User: The target is a bacterial NIPSNAP family protein, with this sequence: MIVEERVYTTVAGGVPRYLDAWNRLGRDVQIEHLGAPLGVFSCDVGDLNTLTFLWPYTSAGERADRRARLMNDPRFSAFRGAVRDLLVSQRNRILLPVQPLSEGNI

The starting binder is a nanobody: QVQLQESGGGLVQAGGSLRLSCAASGSTSSFFEMGWYRQAPGKEREFVAAINIGGGAGYADSVKGRFTISRDNAKNTVYLQMNSLKPEDTAVYYCAVSKGDDDINVYWGQGTQVTVSS

In silico complex, binder last:
């Protein structure tokens, strides 16, 4: 399993606007192609105006295939168009799960 | 360095048609997505249409059925056929292209004026 972390920095006040557009235009099409994210987070303390998405995949090959389908979907093109001016920067990482964890608390 | 050359704007009467073109240069590969945005005076820039490298096209609700986006990957050129134009379509139209599948690396044109008179 791999996890793609996608961190978006928005303009001031942009996080609520991004989430509104995402819930209306982007969420369903992303879940249809990528599956459910492990989580979606805004920042309470620290780097304000950021959103973090965590997308799990079984492999880099699966990620490539699922993202290609998403990027070819016109509904996702419409979502990306709606939010493009809210985005200031983006930072992506591919994360590997650290296993095993302590059995007492996993 | 990516450079965008827009053309085809102008003045047209309501009900008329225009075709916008945007040629992109300065990249050795085809752009992943190409699109059009517009900005009317005193308003925020809004999405109009986008087309992905595979030819899938998405539109804003306000232009569906009237506008058609297309692309020529060999020329790195995107087109917007605008039919049944309304005064509300009056704006500066901007071409936008992206080289990859990320959400931020977008190149913008300088814009072309479209004016629709009643």
């Amino acid at each position: 399993m791999i996890v793609e972390e996608r961190v978006y920095t928005t303009v001031a006040g942009g996080v609520p606007r991004y989430l509104d557009a995402w819930n209306r235009l982007g969420r369903d099409v992303q879940i249809e192609h990528l599956g459910a994210p492990l989580g979606v987070f805004s920042c309470d303390v620290g780097d304000l105006n950021t959103l973090t998405f965590l997308w799990p995949y079984t492999s880099a090959g699966e990620r490539a295939d699922r993202r290609a389908r998403l990027m070819n979907d016109p509904r996702f093109s419409a979502f990306r168009g709606a939010v493009r001016d809210l985005l200031v920067s983006q930072r992506n990482r591919i994360l590997l799960p650290v296993q095993p964890l302590s059995e007492g608390n996993i | 360095q990516v450079q965008l050359q827009e053309s085809g704007g102008g003045l047209v009467q309501a009900g008329g048609s225009l075709r916008l073109s945007c040629a992109a240069s300065g990249s050795t590969s085809s752009f992943f997505e190409m699109g059009w945005y517009r900005q009317a005076p005193g308003k925020e820039r809004e999405f109009v249409a986008a087309i992905n490298i595979g030819g899938g096209a998405g539109y804003a609700d306000s232009v569906k059925g009237r506008f058609t986006i297309s692309r020529d990957n060999a020329k790195n050129t995107v087109y917007l056929q605008m039919n049944s134009l309304k005064p509300e379509d009056t704006a500066v139209y901007y071409c936008a292209v992206s080289k990859g599948d990320d959400d931020i690396n977008v190149y913008w044109g300088q814009g072309t004026q479209v004016t629709v008179s009643s």

How does it sit on the target?

Reply: It lies along a mostly helical surface and reaches a neighbouring strand. The structures, like every gain, loss or tie discussed here, are computational estimates rather than measurements. Numbering is sequential along each chain.

In CDR1, Phe32 rests on target Met71, while Glu33 hydrogen-bonds to target Ser77 and forms salt bridges with Arg80 and Arg84. Framework Tyr37 and Phe47 cover target Gly81, and framework Glu44 and Arg45 pair with target Arg17 and Asp85, respectively. CDR2 meets target Asn72, and CDR3 extends to target Gln90. Each trial changes the best design so far, called the template.

User: In CDR2, Gly58 grazes target Pro74. Is p.Gly58Arg predicted to strengthen or weaken binding?

Reply: Predicted to weaken it, and no reliable pose emerges. A long, positive side chain may be hard to fit against this arginine-bearing helix.

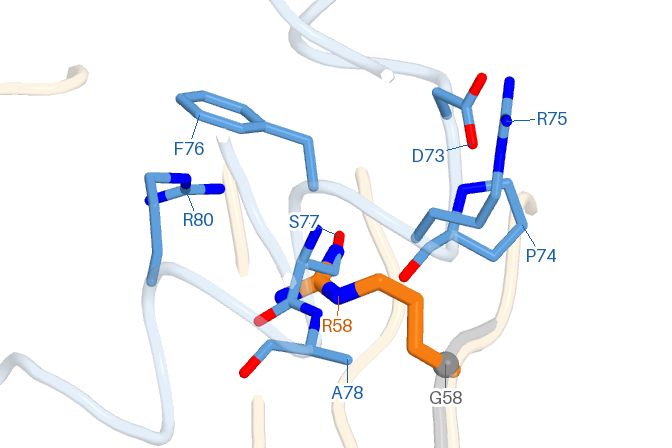
The p.Gly58Arg variant is laid onto the template's pose near target Pro74, Ser77 and Ala78, with the old side chain gray, the new one orange and target residues blue. These views use one predicted model apiece and draw its polar contacts as dashes; the text follows the consensus of the predictions, so the two can differ.

User: Asn52, also in CDR2, lies against target Asn72 and hydrogen-bonds to its backbone. Would p.Asn52Asp be worth keeping?

Reply: No, predicted binding declines, and the placement becomes uncertain. Aspartate has a similar shape but lacks the amide's hydrogen-bond donor, which that backbone contact may need.

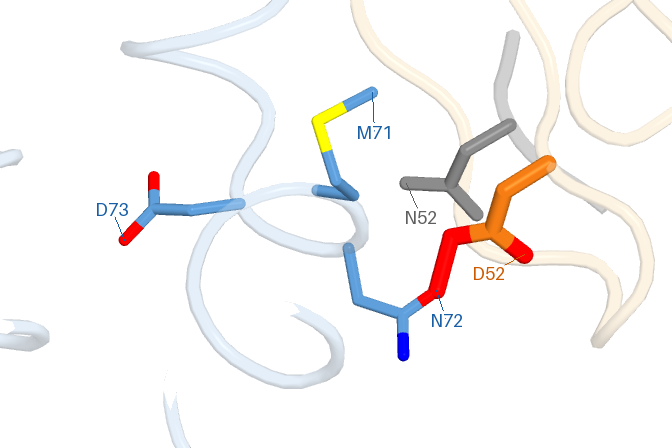
The p.Asn52Asp site is shown with target Met71, Asn72 and Asp73.

User: Binder Tyr59 only brushes target Ala78. How is predicted binding affected by p.Tyr59Gly?

Reply: Negatively, with no dependable pose. So faint a contact hardly explains that; the ring may instead support the nanobody's own structure.

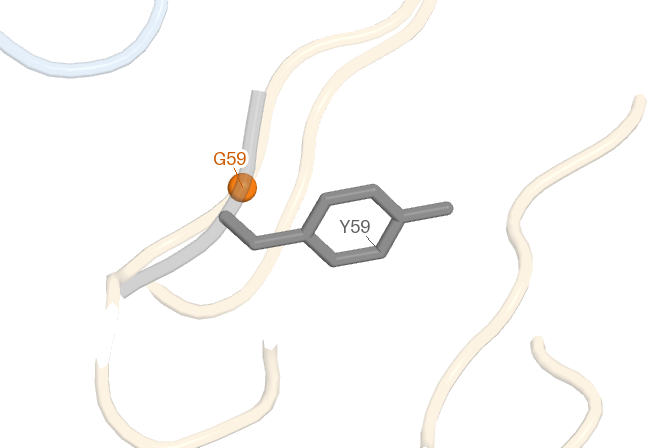
The p.Tyr59Gly site has no target residue close enough to draw.

User: Binder Ala57 sits at the edge of target Pro74. Might p.Ala57Leu be expected to bind more poorly?

Reply: Yes, poorer binding is expected. The model cannot place this variant confidently, so crowding by the branched side chain is only a guess.

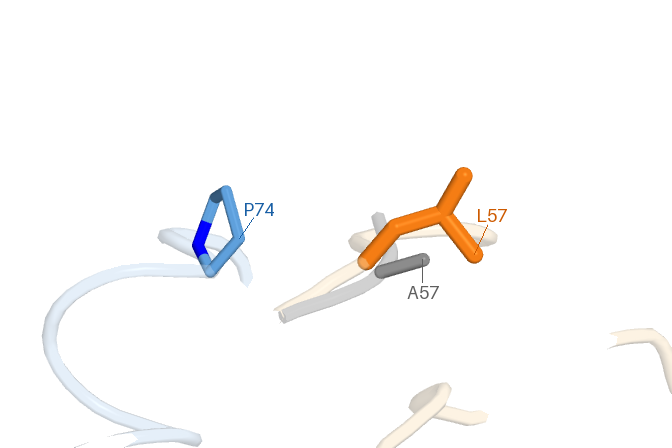
The p.Ala57Leu site is shown beside target Pro74.

User: Binder Gly56 lightly touches target Asn72 and Pro74. Does p.Gly56Met strengthen or weaken predicted binding?

Reply: It weakens it, again without a trustworthy pose. Glycine permits backbone angles that other residues resist, and this CDR2 turn may depend on them.

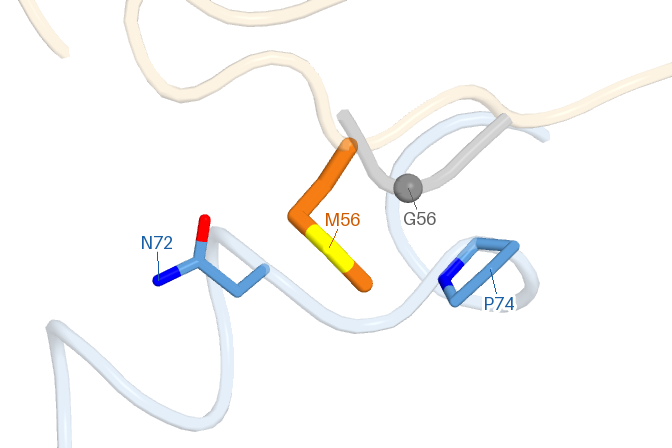
The p.Gly56Met site is shown with target Asn72 and Pro74.

User: Back at binder Gly58, with its faint touch on target Pro74, would p.Gly58Ala be worth adopting?

Reply: Yes, predicted binding improves greatly, and this becomes the template. Ala58 nestles against target Pro74 and Ala78. A methyl group probably fills a shallow nonpolar gap too small for arginine.

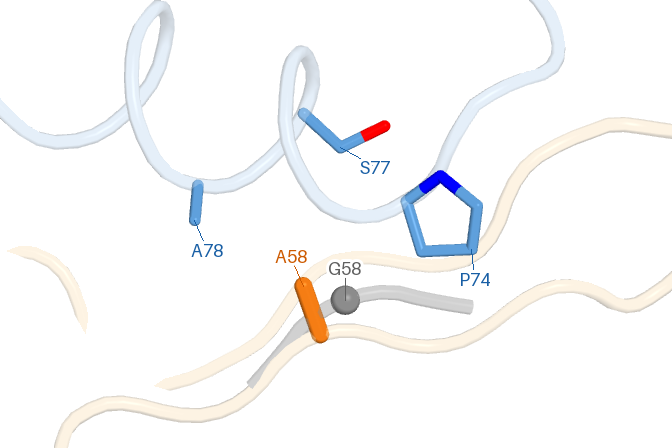
The p.Gly58Ala site is shown with target Pro74, Ser77 and Ala78.

User: In this template, Gly56 just skims target Pro74. What does p.Gly56Glu do to predicted binding?

Reply: It lowers it. Glu56 presses against Pro74, but binder Tyr37 loses its packing against target Arg84. As with methionine, giving up glycine may cost more than a side chain adds.

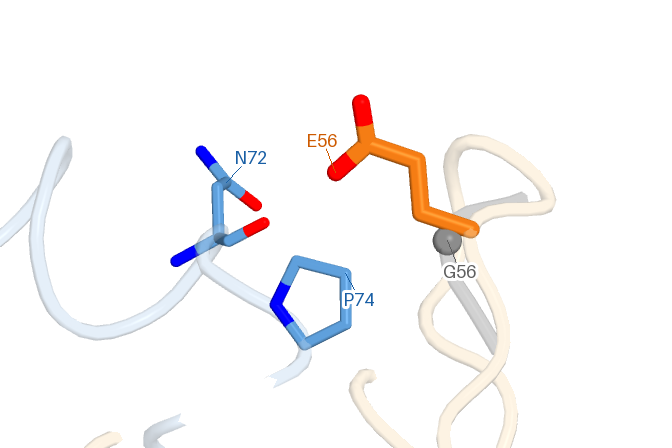
The p.Gly56Glu site is shown with target Asn72 and Pro74.

User: In CDR3, Gly100 makes marginal contact with target Met71 and Arg80. Should p.Gly100Trp be expected to bind more poorly?

Reply: Yes, it should, although the tryptophan settles against target Ala68 and Met71. The new contacts don't explain the decline; perhaps the loop needs glycine's flexibility.

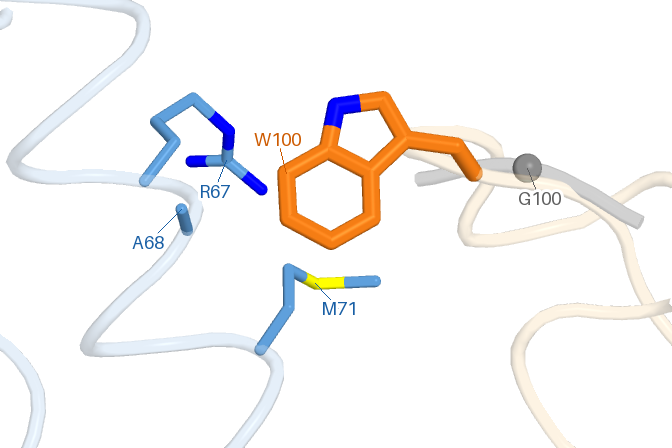
The p.Gly100Trp site is shown with target Arg67, Ala68 and Met71.

User: Further along CDR3, Ile104 rests on target Leu87, Ser89 and Gln90. Is p.Ile104Ala predicted to strengthen or weaken binding?

Reply: Predicted to strengthen it, so the change joins Ala58 in the template. Ala104 keeps Ser89 and Gln90 but releases Leu87, and its neighbours find different partners. Binder Asp102 now meets Gln90, and Asp101 pairs with target Arg63, though it also approaches the like-charged Glu4. Binder Asp103 loses target Arg6 and Tyr8. The smaller residue may let the loop settle more comfortably, but these mixed exchanges give no single cause.

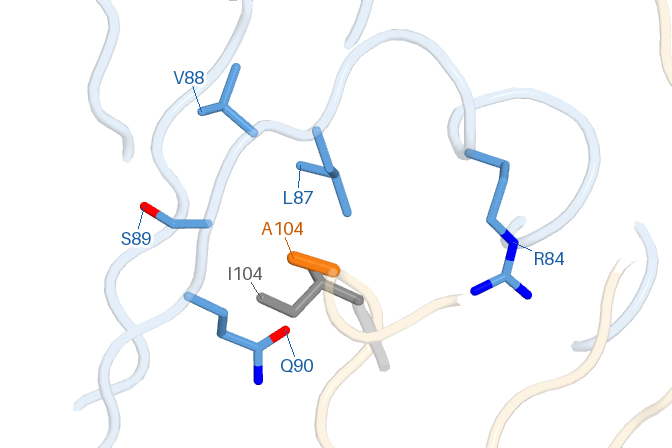
The p.Ile104Ala site is shown with target Leu87, Ser89 and Gln90.

User: Binder Gly56 still grazes target Pro74. If p.Gly56Phe were adopted, would it be worth keeping?

Reply: No, predicted binding falls sharply. The ring leans on target Asn72, and binder Asn52 loses its hydrogen bond to that residue's backbone. Bulk here may disturb both the turn and the bond beside it.

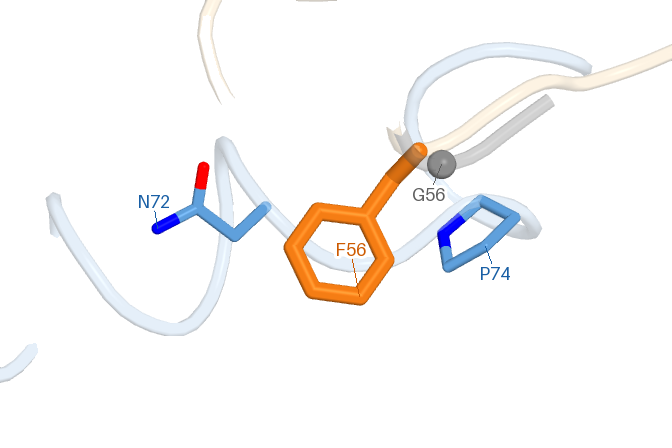
The p.Gly56Phe site is shown with target Asn72 and Pro74.

User: Ser98 in CDR3 only just reaches target Arg84. How is predicted binding affected by p.Ser98Asp?

Reply: Positively, and the template now carries Asp98 with Ala58 and Ala104. Asp98 forms salt bridges with target Arg80 and Arg84, and binder Asp103 also pairs with Arg80. Binder Asp101 moves off target Glu4, Arg6 and Arg63, shedding a repulsion along with favorable contacts. The likely benefit is more negative charge facing the helix's arginines.

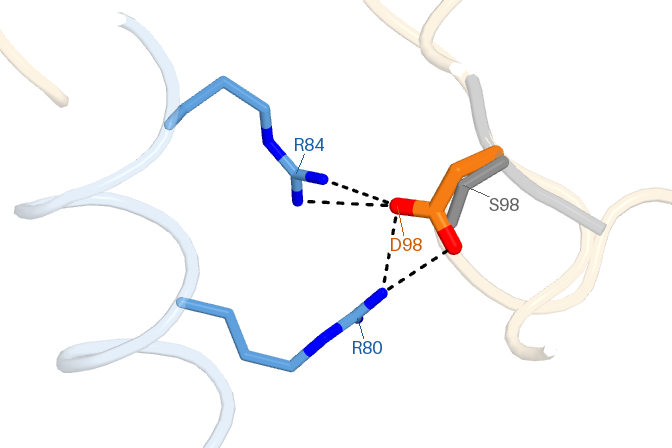
The p.Ser98Asp site is shown with target Arg80 and Arg84.

User: Binder Asn52 retains its hydrogen bond to the backbone of target Asn72. Might p.Asn52Phe bind more poorly?

Reply: Yes, much poorer binding is expected, with no convincing pose. Phenylalanine is bulky and, like aspartate, has no side-chain donor. Together, the two variants suggest that the amide matters.

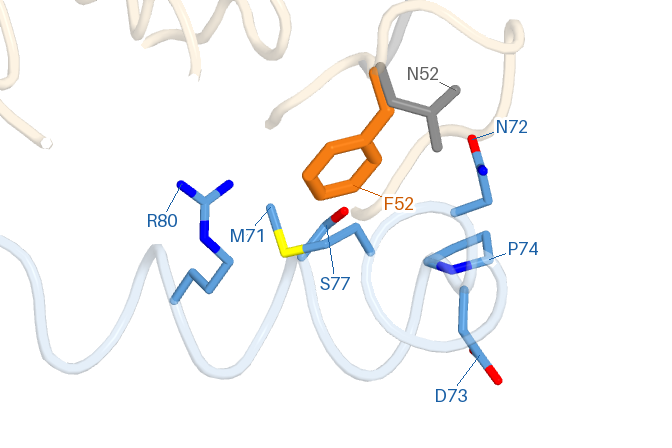
The p.Asn52Phe variant is laid onto the template's pose near target Met71, Asn72 and Pro74.

User: Val106 in CDR3 lies against target Arg84. Would p.Val106Ile strengthen or weaken predicted binding?

Reply: It would weaken it. Ile106 still contacts Arg84, while binder Arg45 loses its packing against target Asp85. The extra carbon may be awkward here, though the contacts leave the cause unclear.

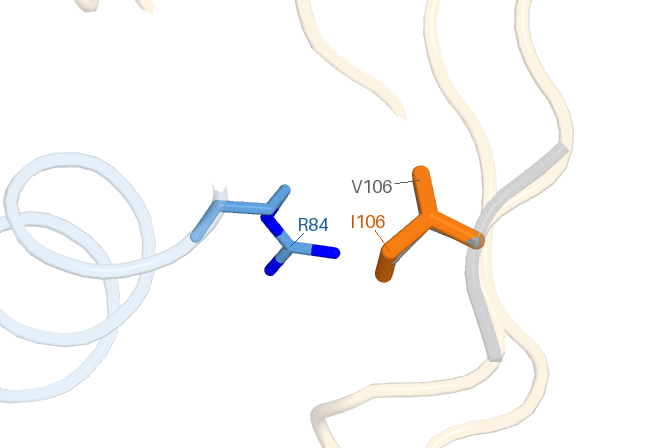
The p.Val106Ile site is shown beside target Arg84.

User: Binder Asp102 rests against target Gln90. Would p.Asp102Ala be worth keeping?

Reply: No, computed binding declines. Ala102 has no lasting target contact. Binder Asp103 loses its salt bridge to target Arg80 and its backbone hydrogen bond with Arg84, and binder Arg45 loses its packing on target Asp85. A new salt bridge from binder Asp101 to target Arg67 apparently doesn't compensate. Asp102 may help hold the loop in position.

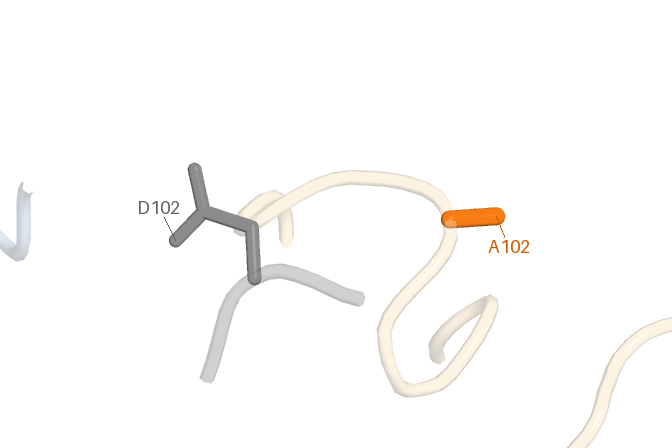
For p.Asp102Ala, the old binder is laid onto the new pose, with no target residue close enough to draw.

User: Returning to binder Val106 and its contact with target Arg84, how is predicted binding affected by p.Val106Ala?

Reply: It isn't, really, and the template keeps valine. Alanine still reaches Arg84, so a small side chain seems sufficient. The packing of binder Arg45 on target Asp85 disappears here too, so that loss alone is unlikely to explain the isoleucine result.

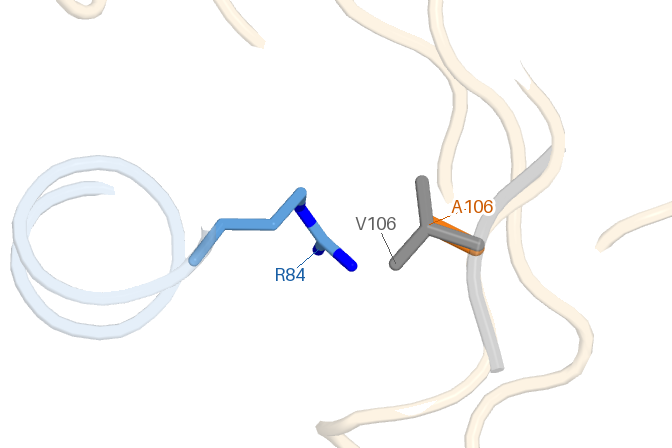
The p.Val106Ala site is shown beside target Arg84.

User: Ser30 in CDR1 makes no consistent contact with the target. Might p.Ser30Arg be expected to bind more poorly?

Reply: No, binding should be similar, and serine stays. Arg30 finds no stable partner either, probably because it lies outside the interface. Binder Arg45 again loses its packing on target Asp85, at little apparent cost.

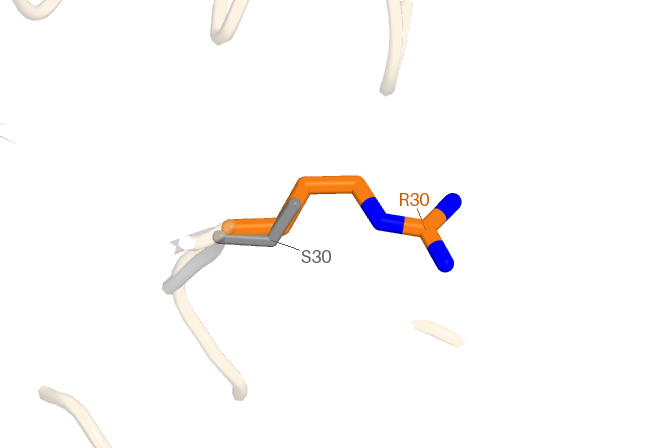
The p.Ser30Arg site has no target residue close enough to draw.

User: Take binder Gly56 again, lightly touching target Pro74. Is p.Gly56Ser predicted to strengthen or weaken binding?

Reply: Predicted to weaken it. Ser56 hydrogen-bonds to the backbone of target Asn72, while binder Asn52 gives up that backbone and bonds to another part of Asn72. Binder Asp103 gains a salt bridge with target Arg6, but binder Glu33 and Arg45 lose their packing on target Ser77 and Asp85, respectively. Since even serine fares worse, glycine's backbone freedom is a plausible explanation for all the results at this position.

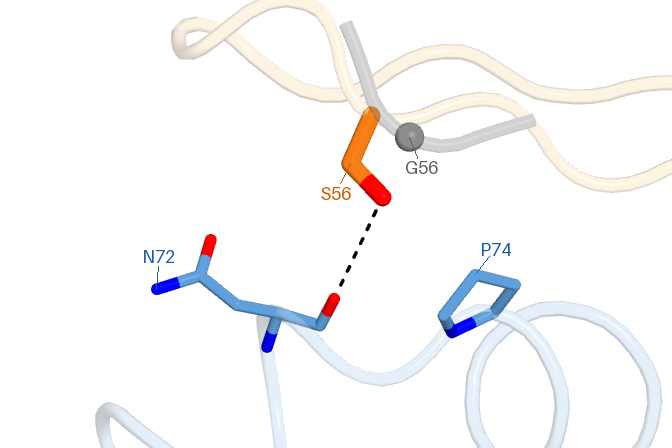
The p.Gly56Ser site is shown with target Asn72 and Pro74.

User: Binder Asp103 has a salt bridge to target Arg80 and backbone hydrogen bonds with Arg84 and Gln90. Would p.Asp103Trp be worth adopting?

Reply: No, predicted binding declines. The tryptophan lies among target Tyr8, Phe76, Phe79, Arg80 and Leu87, keeping the Gln90 bond but losing the salt bridge and the Arg84 bond. Binder Gly100 gains a backbone hydrogen bond with Arg80, and binder Asp101 gains both a backbone bond and a salt bridge with target Arg6. Even this broad contact seems not to replace a well-placed carboxylate.

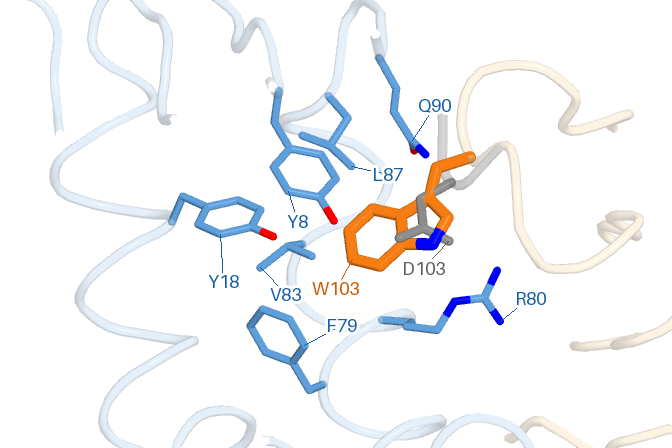
The p.Asp103Trp site is shown with target Tyr8, Phe79, Arg80, Leu87 and Gln90.

User: Which design comes out best overall?

Reply: The template carrying p.Gly58Ala + p.Ser98Asp + p.Ile104Ala, which has a confidently modelled interface and is predicted to bind far better than the start. Its sequence is: QVQLQESGGGLVQAGGSLRLSCAASGSTSSFFEMGWYRQAPGKEREFVAAINIGGGAAYADSVKGRFTISRDNAKNTVYLQMNSLKPEDTAVYYCAVDKGDDDANVYWGQGTQVTVSS

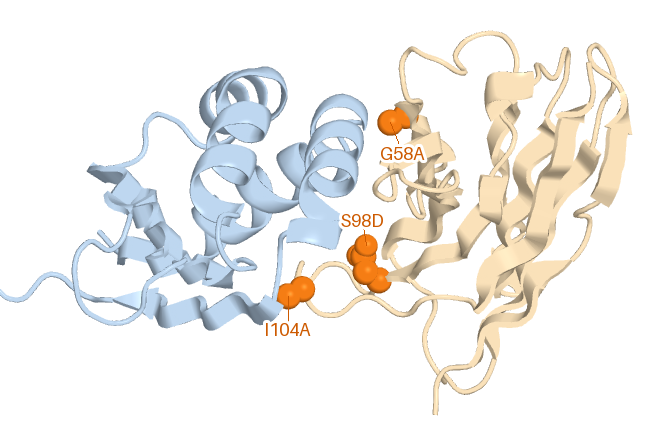
The whole final complex shows the target in pale blue, the binder in pale orange and the side chains changed from the start as orange spheres.

User: So what does this target want from a binder?

Reply: The predictions favor acidic side chains around target Arg80 and Arg84. Binder Glu33 and Asp98 pair with both, and Asp103 adds to Arg80. Binder Phe32, Tyr37 and Phe47 provide aromatic cover along the helical surface, and Glu44 and Arg45 provide flanking charge pairs, although none of these, nor Glu33, is tested by a change.

In CDR2, the predictions favor a methyl at position 58 against target Pro74, Ser77 and Ala78, an amide at 52 for the Asn72 backbone, and glycine at 56, with Ala57 and Tyr59 left alone. In CDR3, they favor glycine at 100, aspartate at 102 beside target Gln90, alanine at 104 against Ser89, and valine or alanine at 106 against Arg84.

They argue against bulky replacements in CDR2, tryptophan at 100 or 103, and removing the carboxylates at 102 or 103. On this surface, a small, close fit and complementary charge are predicted to do more than added bulk.